The target is deoxyuridine 5'-triphosphate nucleotidohydrolase from Trichodesmium erythraeum.

Target sequence: MKLKIKKLDELAIIPFYAHKGDAGLDLFSIDESTINPGESKLIHTGISIELPSGTEAQIRPRSGLALKHQITVLNTPGTIDETYRGEIGIILINHGKNSFQVTKRMKIAQMVITSVLSVKVEEVNQLSTTQRDINGFGSTGT

Starting minibinder: QHFMTLEDFRRRTLAILAEMVEKLGLPDDGGEPPPSQQREVFAFEDRMMALAREYLRSRAEKAAAEAQ

Modelled complex:
């Protein structure tokens, strides 16, 4: 399956997985901004996305910014459904005591793509047996 | 009415981050926890995200109450 990305600004960086097995795609700022202690600010990524069918995206904090600078993401539950075509914006908040400088092309957050399962509901009179049912707390009587 | 203040939200977020550092350590100067810690990192992030939702809801409720 493919995630489609549209650049809305020439400064935008296309999201990618930094390492094999990473759950999240890195998101990058196109803005320069100072976030003072206690402030939150909208930071633009300059991209929009088209999710694969049956998926959603979640915006998560960048762990290094959180641990080292006490910068987290306030646009939670930052869940992006498959119909959203607007720019991806990140609301950063500074919990720390020092001003934090956002620079152009800085990694500011991550985006995790997850499947959304859809099931057909079927009412039944019986459920199948499993090895656990047979070997568990005795057999079911029939 | 009793609403979560910005200072309460920041204090509680910093407490989660402190616990995270205590259990996982600070990452090297590369800035990211190792992949082997990803599940635990996500659990801490989930807690911070849930706290942020609570704060945003509380802030909206306070604004609504003050408009009455």
């Amino acid at each position: 399956m493919k995630l489609k990305i549209k650049k809305l600004d020439e400064l935008a960086i296309i999201p990618f997985y930094a390492h094999k097995g990473d759950a999240g795609l890195d998101l990058f700022s196109i803005d320069e901004s100072t976030i003072n202690p206690g402030e939150s600010k909208l930071i633009h990524t300059g991209i929009s996305i088209e999710l694969p069918s049956g998926t959603e995206a979640q915006i998560r904090p960048r762990s290094g910014l959180a641990l080292k600078h006490q910068i987290t993401v306030l646009n939670t539950p930052g869940t992006i459904d498959e119909t959203y075509r607007g720019e991806i914006g990140i609301i950063l908040i500074n919990h720390g005591k020092n001003s934090f400088q956002v620079t152009k092309r800085m990694k500011i957050a991550q985006m995790v793509i997850t499947s959304v399962l859809s099931v057909k509901v079927e009412e039944v009179n019986q459920l199948s047996t499993t090895q656990r049912d047979i070997n568990g707390f005795g057999s079911t009587g029939t | 009415q009793h609403f979560m203040t910005l200072e309460d939200f920041r204090r509680r977020t910093l407490a989660i981050l402190a616990e995270m550092v205590e259990k996982l350590g600070l990452p090297d100067d590369g800035g990211e926890p190792p992949p082997s810690q990803q599940r635990e990192v996500f659990a801490f992030e989930d807690r911070m995200m849930a706290l942020a939702r609570e704060y945003l809801r509380s802030r909206a409720e306070k604004a609504a109450a003050e408009a009455q």

Every structure and binding change we discuss is a computed prediction, not a laboratory measurement.

## Mutant 1

The L6T+G31F+Q38W mutant is predicted to bind about as strongly as the start. In the binder's loop, F31 reaches the target's S63 and L67. In helix 2, W38 trades a hydrogen bond to the target's A23 backbone for contact with G21, while T6, in helix 1, holds nothing steadily. Gains and losses may cancel, and the start remains our working design.

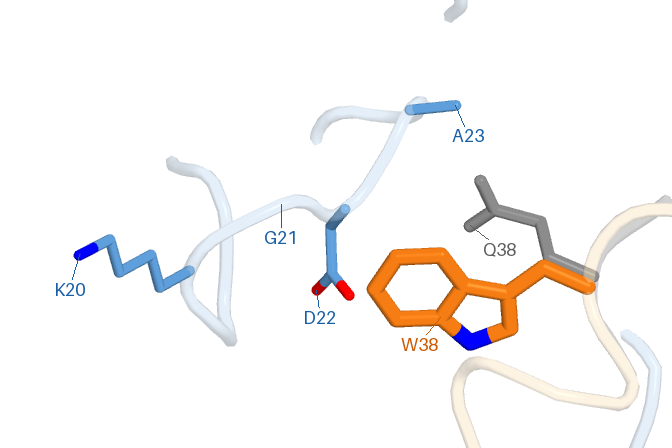
Q38W beside target residues K20 to A23, with the old side chain gray, the new one orange and the target's residues blue. These views use one predicted model apiece and draw its polar contacts as dashes; the text follows the consensus of the predictions, so the two can differ.

## Mutant 2

M20W+E32D, compared with the working design, is predicted to enhance affinity slightly. In helix 1, M20 touched the target's L67, and the broader tryptophan covers S63 as well. Shortening the loop's acidic residue 32 costs a salt bridge to the target's R62. Perhaps the added packing outweighs that loss. We keep both mutations.

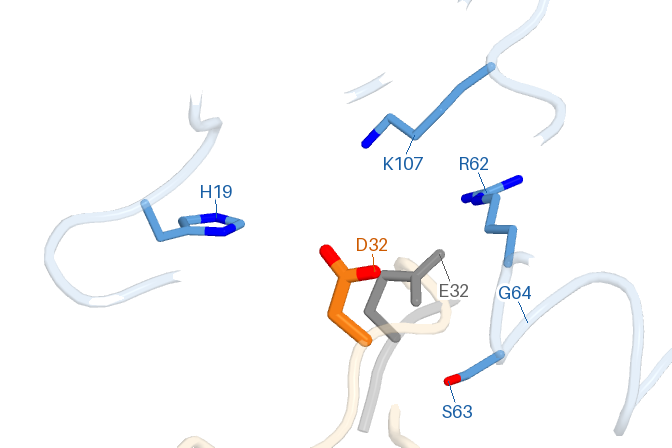
E32D with the target's H19, R62 and K107.

## Mutant 3

Next is F9Y+P35Q+E45Q, and the result is modelled as a tighter binder. In helix 1, Y9 keeps a ring against the target's L74, I93 and H95. The loop's Q35 hydrogen-bonds to target D22, where proline had no lasting contact. In helix 2, Q45 exchanges a salt bridge with target R60 for hydrogen bonds to R60 and the P61 backbone. We cannot divide the credit, and all three go forward.

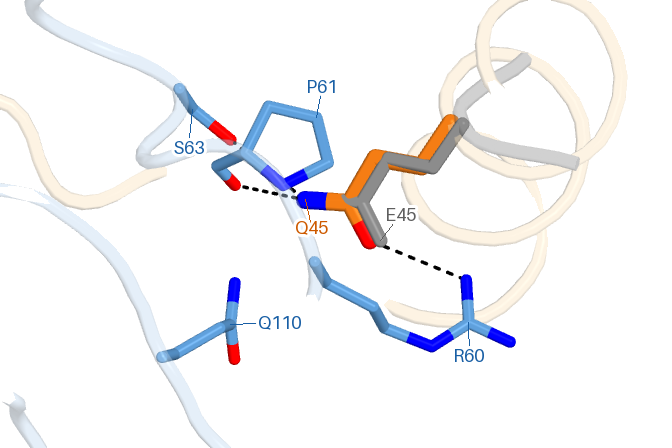
E45Q with the target's R60, P61, S63 and Q110.

## Mutant 4

The affinity of W20M+Q45E is estimated to be close to the working design's. M20 gives up the target's S63, but E45 recovers its salt bridge with target R60, and the binder's D32 forms one with target R62. Since reversing both costs so little, the previous gain may owe more to Y9 or Q35. We keep W20 and Q45.

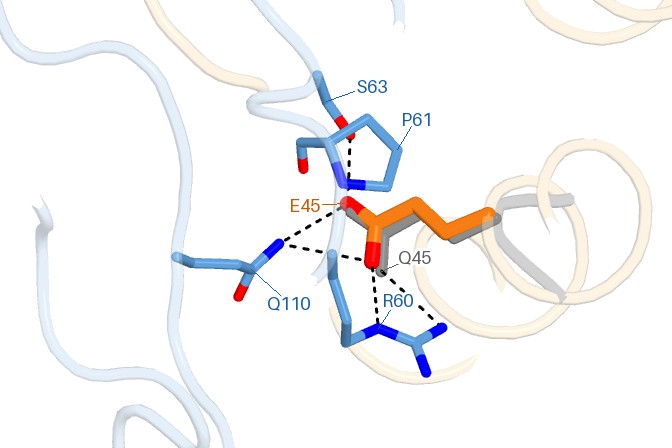
Q45E among the target's R60, P61, S63 and Q110.

## Mutant 5

The F42D+A52F+R53V mutant, altered entirely in helix 2, is expected to bind far less strongly. It cannot be placed reliably on the target, so we have only the old contacts. F42 lay against the target's A23, and a charge may suit that nonpolar spot poorly. A52 only grazed the target's V73 and L74, where a ring might not fit, and R53 had no regular partner. We discard this mutant.

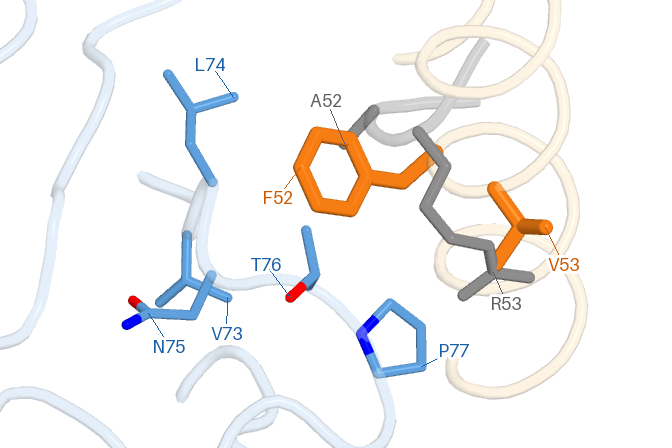
A52F+R53V with target residues V73 to P77.

## Mutant 6

Y9F+W20M+D28A is predicted to reduce affinity. F9 meets the same target residues as tyrosine, M20 loses the target's S63, and the loop's A28 merely brushes the surface. The binder's L26 and P27 also leave target L67. Thinner coverage of that leucine may matter, though these contacts reveal no role for tyrosine's hydroxyl. The working design stands.

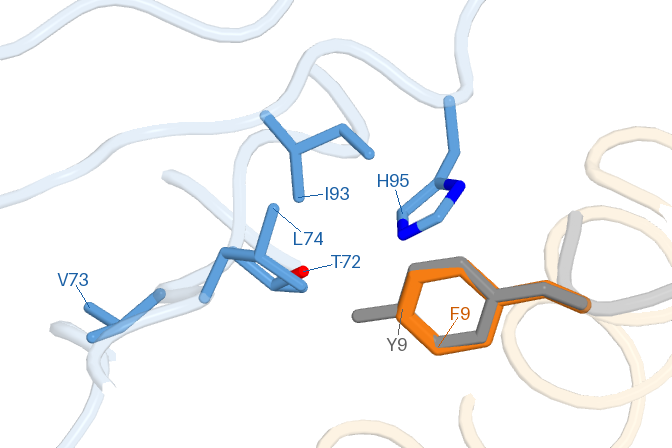
Y9F with the target's L74, I93 and H95.

## Mutant 7

Now we evaluate Y9Q+T13F+Q35P, and the computed result is a much looser binder. Q9 hydrogen-bonds to the target's H95 but abandons L74 and I93. Further along helix 1, F13 adds the target's Q70 and T72, while P35 cannot make glutamine's hydrogen bond to target D22. The new ring apparently cannot compensate for these losses, and we keep none of this.

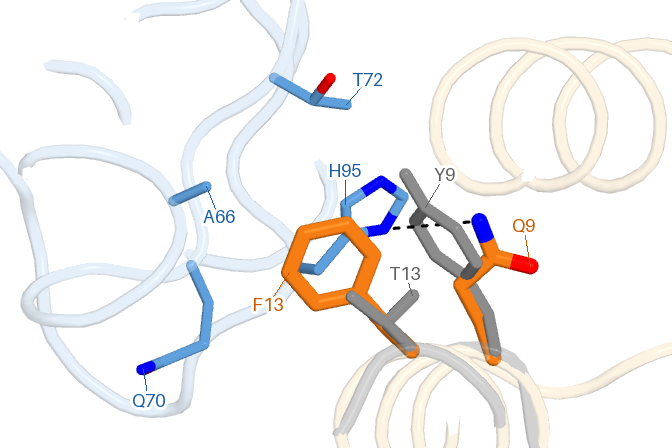
Y9Q+T13F near the target's A66, Q70, T72 and H95, with the old binder overlaid on the new pose.

## Mutant 8

For L26I+D32Y+Q45W, estimated affinity is lower than the working design's. In the loop, I26 adds the target's K68, and Y32 rests on target residues D22 to G24. W45 still lies against the target's R60 and P61 but lacks glutamine's hydrogen bonds, and the binder's F42 leaves target A23. Bulk may be a poor substitute for polar pairing here, and we set the mutant aside.

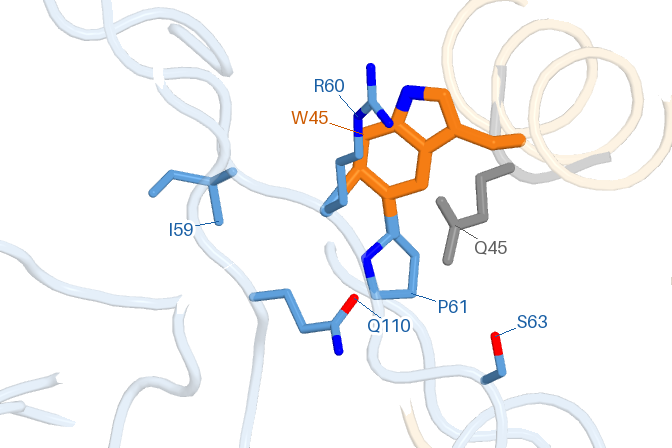
Q45W with the target's I59, R60 and P61.

## Mutant 9

The Y9Q+D32E+Q35P mutant is predicted to bind less strongly. Again Q9 exchanges a ring's hydrophobic contacts for a hydrogen bond to the target's H95, and P35 loses target D22. E32 gains hydrogen bonding to the target's S63, seemingly too little to compensate. Because Y9Q and Q35P have come together both times, we cannot separate their costs. Nothing carries forward.

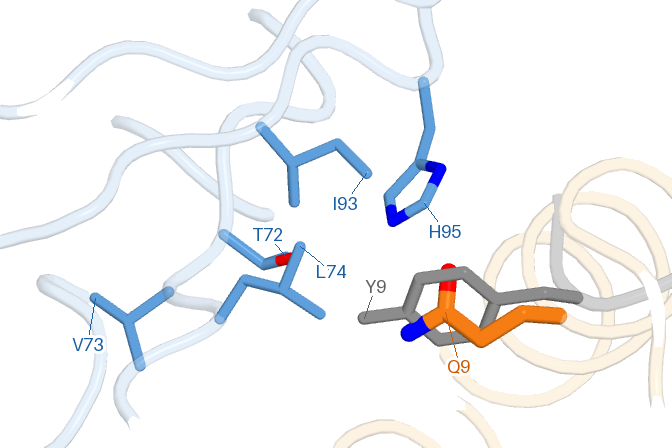
Y9Q beside the target's L74, I93 and H95.

## Mutant 10

D28E+P33L+M48L, compared with the working design, is predicted to enhance affinity. Unlike proline, leucine offers a backbone NH, and the loop's L33 now makes a backbone hydrogen bond to the target's S63 while its side chain reaches L67. E28 only skims target K68, and residue 48, in helix 2, moves from target P61 to T72.

The binder's V21 and P27 also gain contacts with the target's L67 and K68, respectively. A better-seated loop is a plausible explanation, though no mutation is tested alone. We adopt all three.

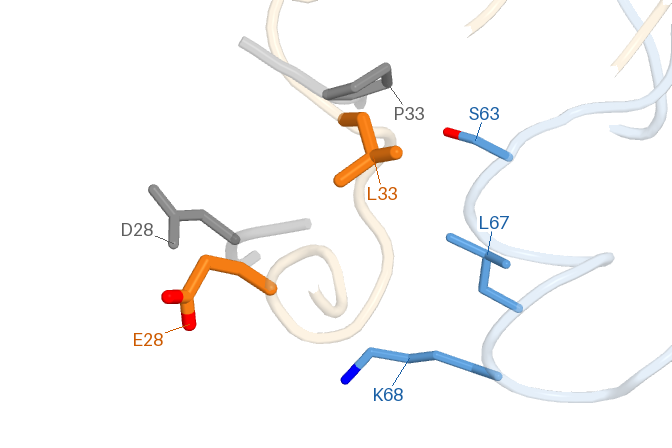
D28E+P33L with the target's S63, L67 and K68.

## Mutant 11

Here we have L6D+F42W+L56N, modelled to be about as tight a binder as the working design. W42 occupies phenylalanine's place against the target's A23, R60 and V112, suggesting room for either ring. Later in helix 2, N56 replaces packing against target L74 with a hydrogen bond to its backbone. D6 has no persistent contact, where leucine had little. We stay with the working design.

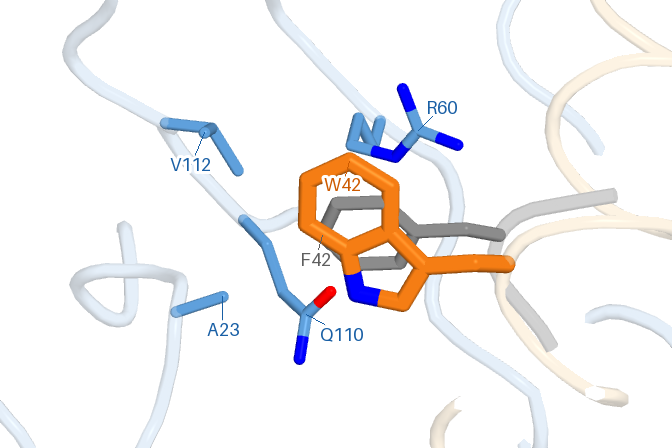
F42W with the target's A23, R60, Q110 and V112.

## Mutant 12

The affinity of L6V+G30Y+Q45Y is estimated to be far lower. Yet the loop's Y30 engages the target's R62 and S63, Y45 makes extensive contacts around target P61 and Q110, and V6 stays peripheral. Position 45 does lose its hydrogen bond to target R60, and the binder's P27 releases target K68. The rings may displace their neighbours, but the contacts do not fully explain so large a drop. We drop all three mutations.

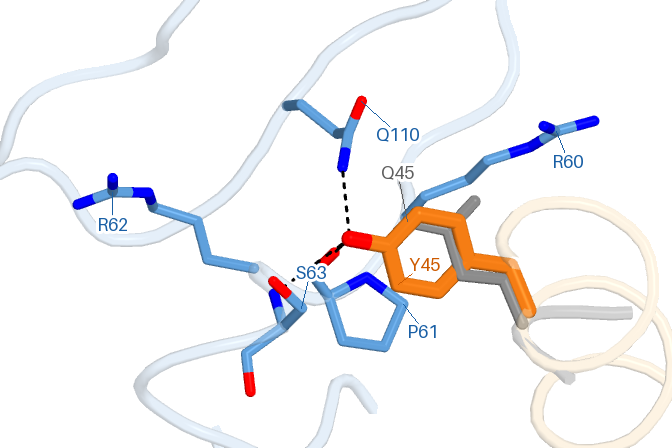
Q45Y with target residues R60 to S63 and Q110.

## Mutant 13

The L17S+L33M mutant is expected to bind much less strongly, and no dependable bound arrangement emerges. In helix 1, L17 sat against the target's A66 and Q70, a space that small, polar serine probably cannot fill. Replacing L33 could also disturb the loop at the target's S63 and L67. Both leucines stay.

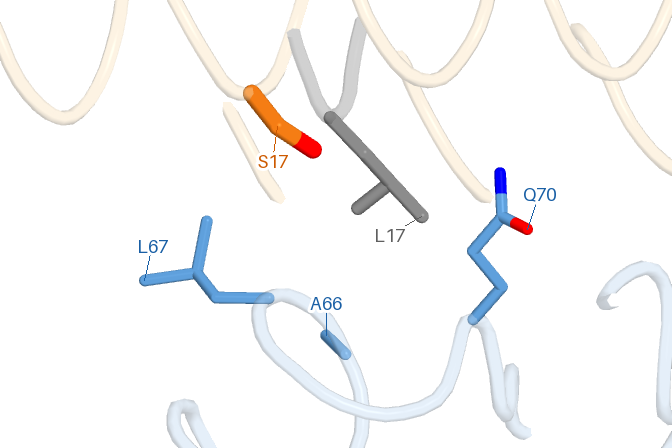
L17S with the target's A66, L67 and Q70.

## Mutant 14

T13F+W20M+L33P is predicted to reduce affinity. F13 extends from the target's H95 to A66, Q70 and T72. However, M20 loses target S63, and P33 gives up both the backbone hydrogen bond there and contact with target L67. The binder's V21 and L26 leave that leucine too, again suggesting that covering it matters. The working design is unchanged.

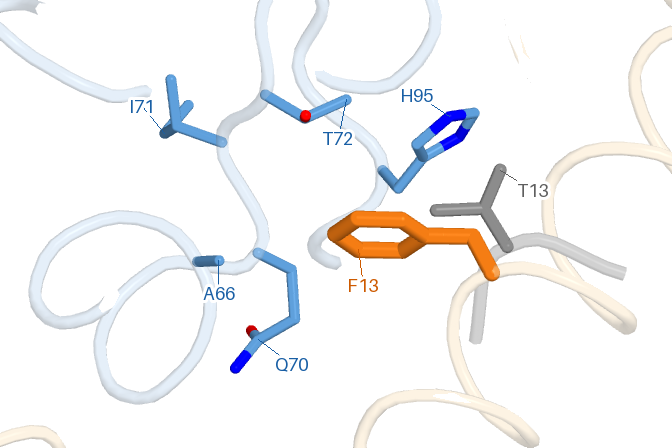
T13F with the target's A66, Q70, T72 and H95.

## Mutant 15

We turn to Y9Q+W20L+Q45E, computed to be a far looser binder. Q9 scarcely reaches the target's L74, I93 and H95, and L20 keeps target L67 but not S63. E45 restores the salt bridge with target R60. Glutamate here was tolerated alongside a smaller residue 20 in mutant 4, so the missing ring at position 9 is our leading suspect. We take nothing forward.

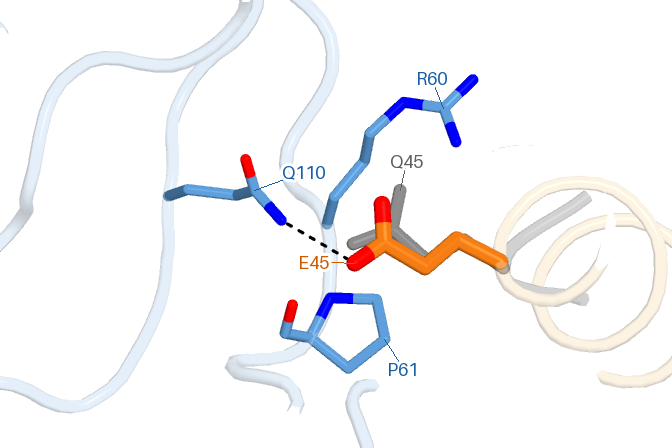
Q45E beside the target's R60, P61 and Q110.

## Mutant 16

For Y9Q+D29W+L33S, affinity is estimated to be far below the working design's. The complex is too uncertain for us to read new contacts. The mutations remove the ring against the target's L74, I93 and H95, the loop's acidic partner for target K68, and a leucine covering target L67. Any of these losses could contribute, and we reject the mutant.

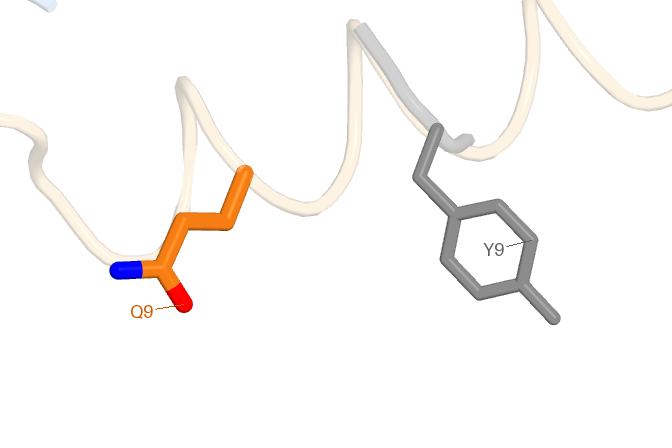
Y9Q, with the old binder overlaid on the new pose and no target residues drawn.

## What this target wants

Our best design is mutant 10, predicted to bind far more strongly than the start. Altogether it carries F9Y+M20W+D28E+E32D+P33L+P35Q+E45Q+M48L.

Final sequence: QHFMTLEDYRRRTLAILAEWVEKLGLPEDGGDLPQSQQREVFAFQDRLMALAREYLRSRAEKAAAEAQ

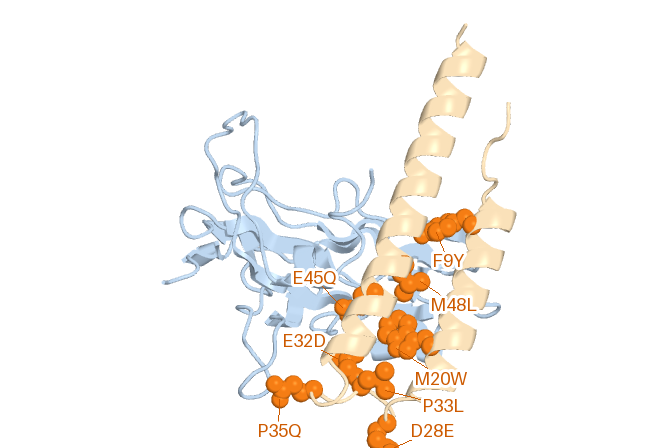
The final complex, with the target pale blue, the binder pale orange and side chains that differ from the start as orange spheres.

So what do the predictions favor? On helix 1, they favor an aromatic residue at position 9 against the target's L74, I93 and H95, and leucine at 17 against its A66 and Q70. They favor surrounding the target's L67 with nonpolar side chains, here the binder's W20, V21, L26, P27 and L33. The loop adds polar contacts: acidic D29 and D32 pair with the target's K68 and R62, the L33 backbone bonds to target S63, and Q35 reaches the backbone of target G21.

On helix 2, the favored designs put phenylalanine or tryptophan at 42 against the target's A23, R60 and V112. Glutamine or glutamate at 45, together with the binder's D46, gives that arginine polar partners.

The predictions argue against glutamine at 9, serine at 17, aspartate at 42, large rings at 45 and replacing leucine at 33. Each was tried with other mutations, so these are inferences. And extra contact alone is not enough: new rings often touch more of the target while existing contacts slip away and predicted affinity falls.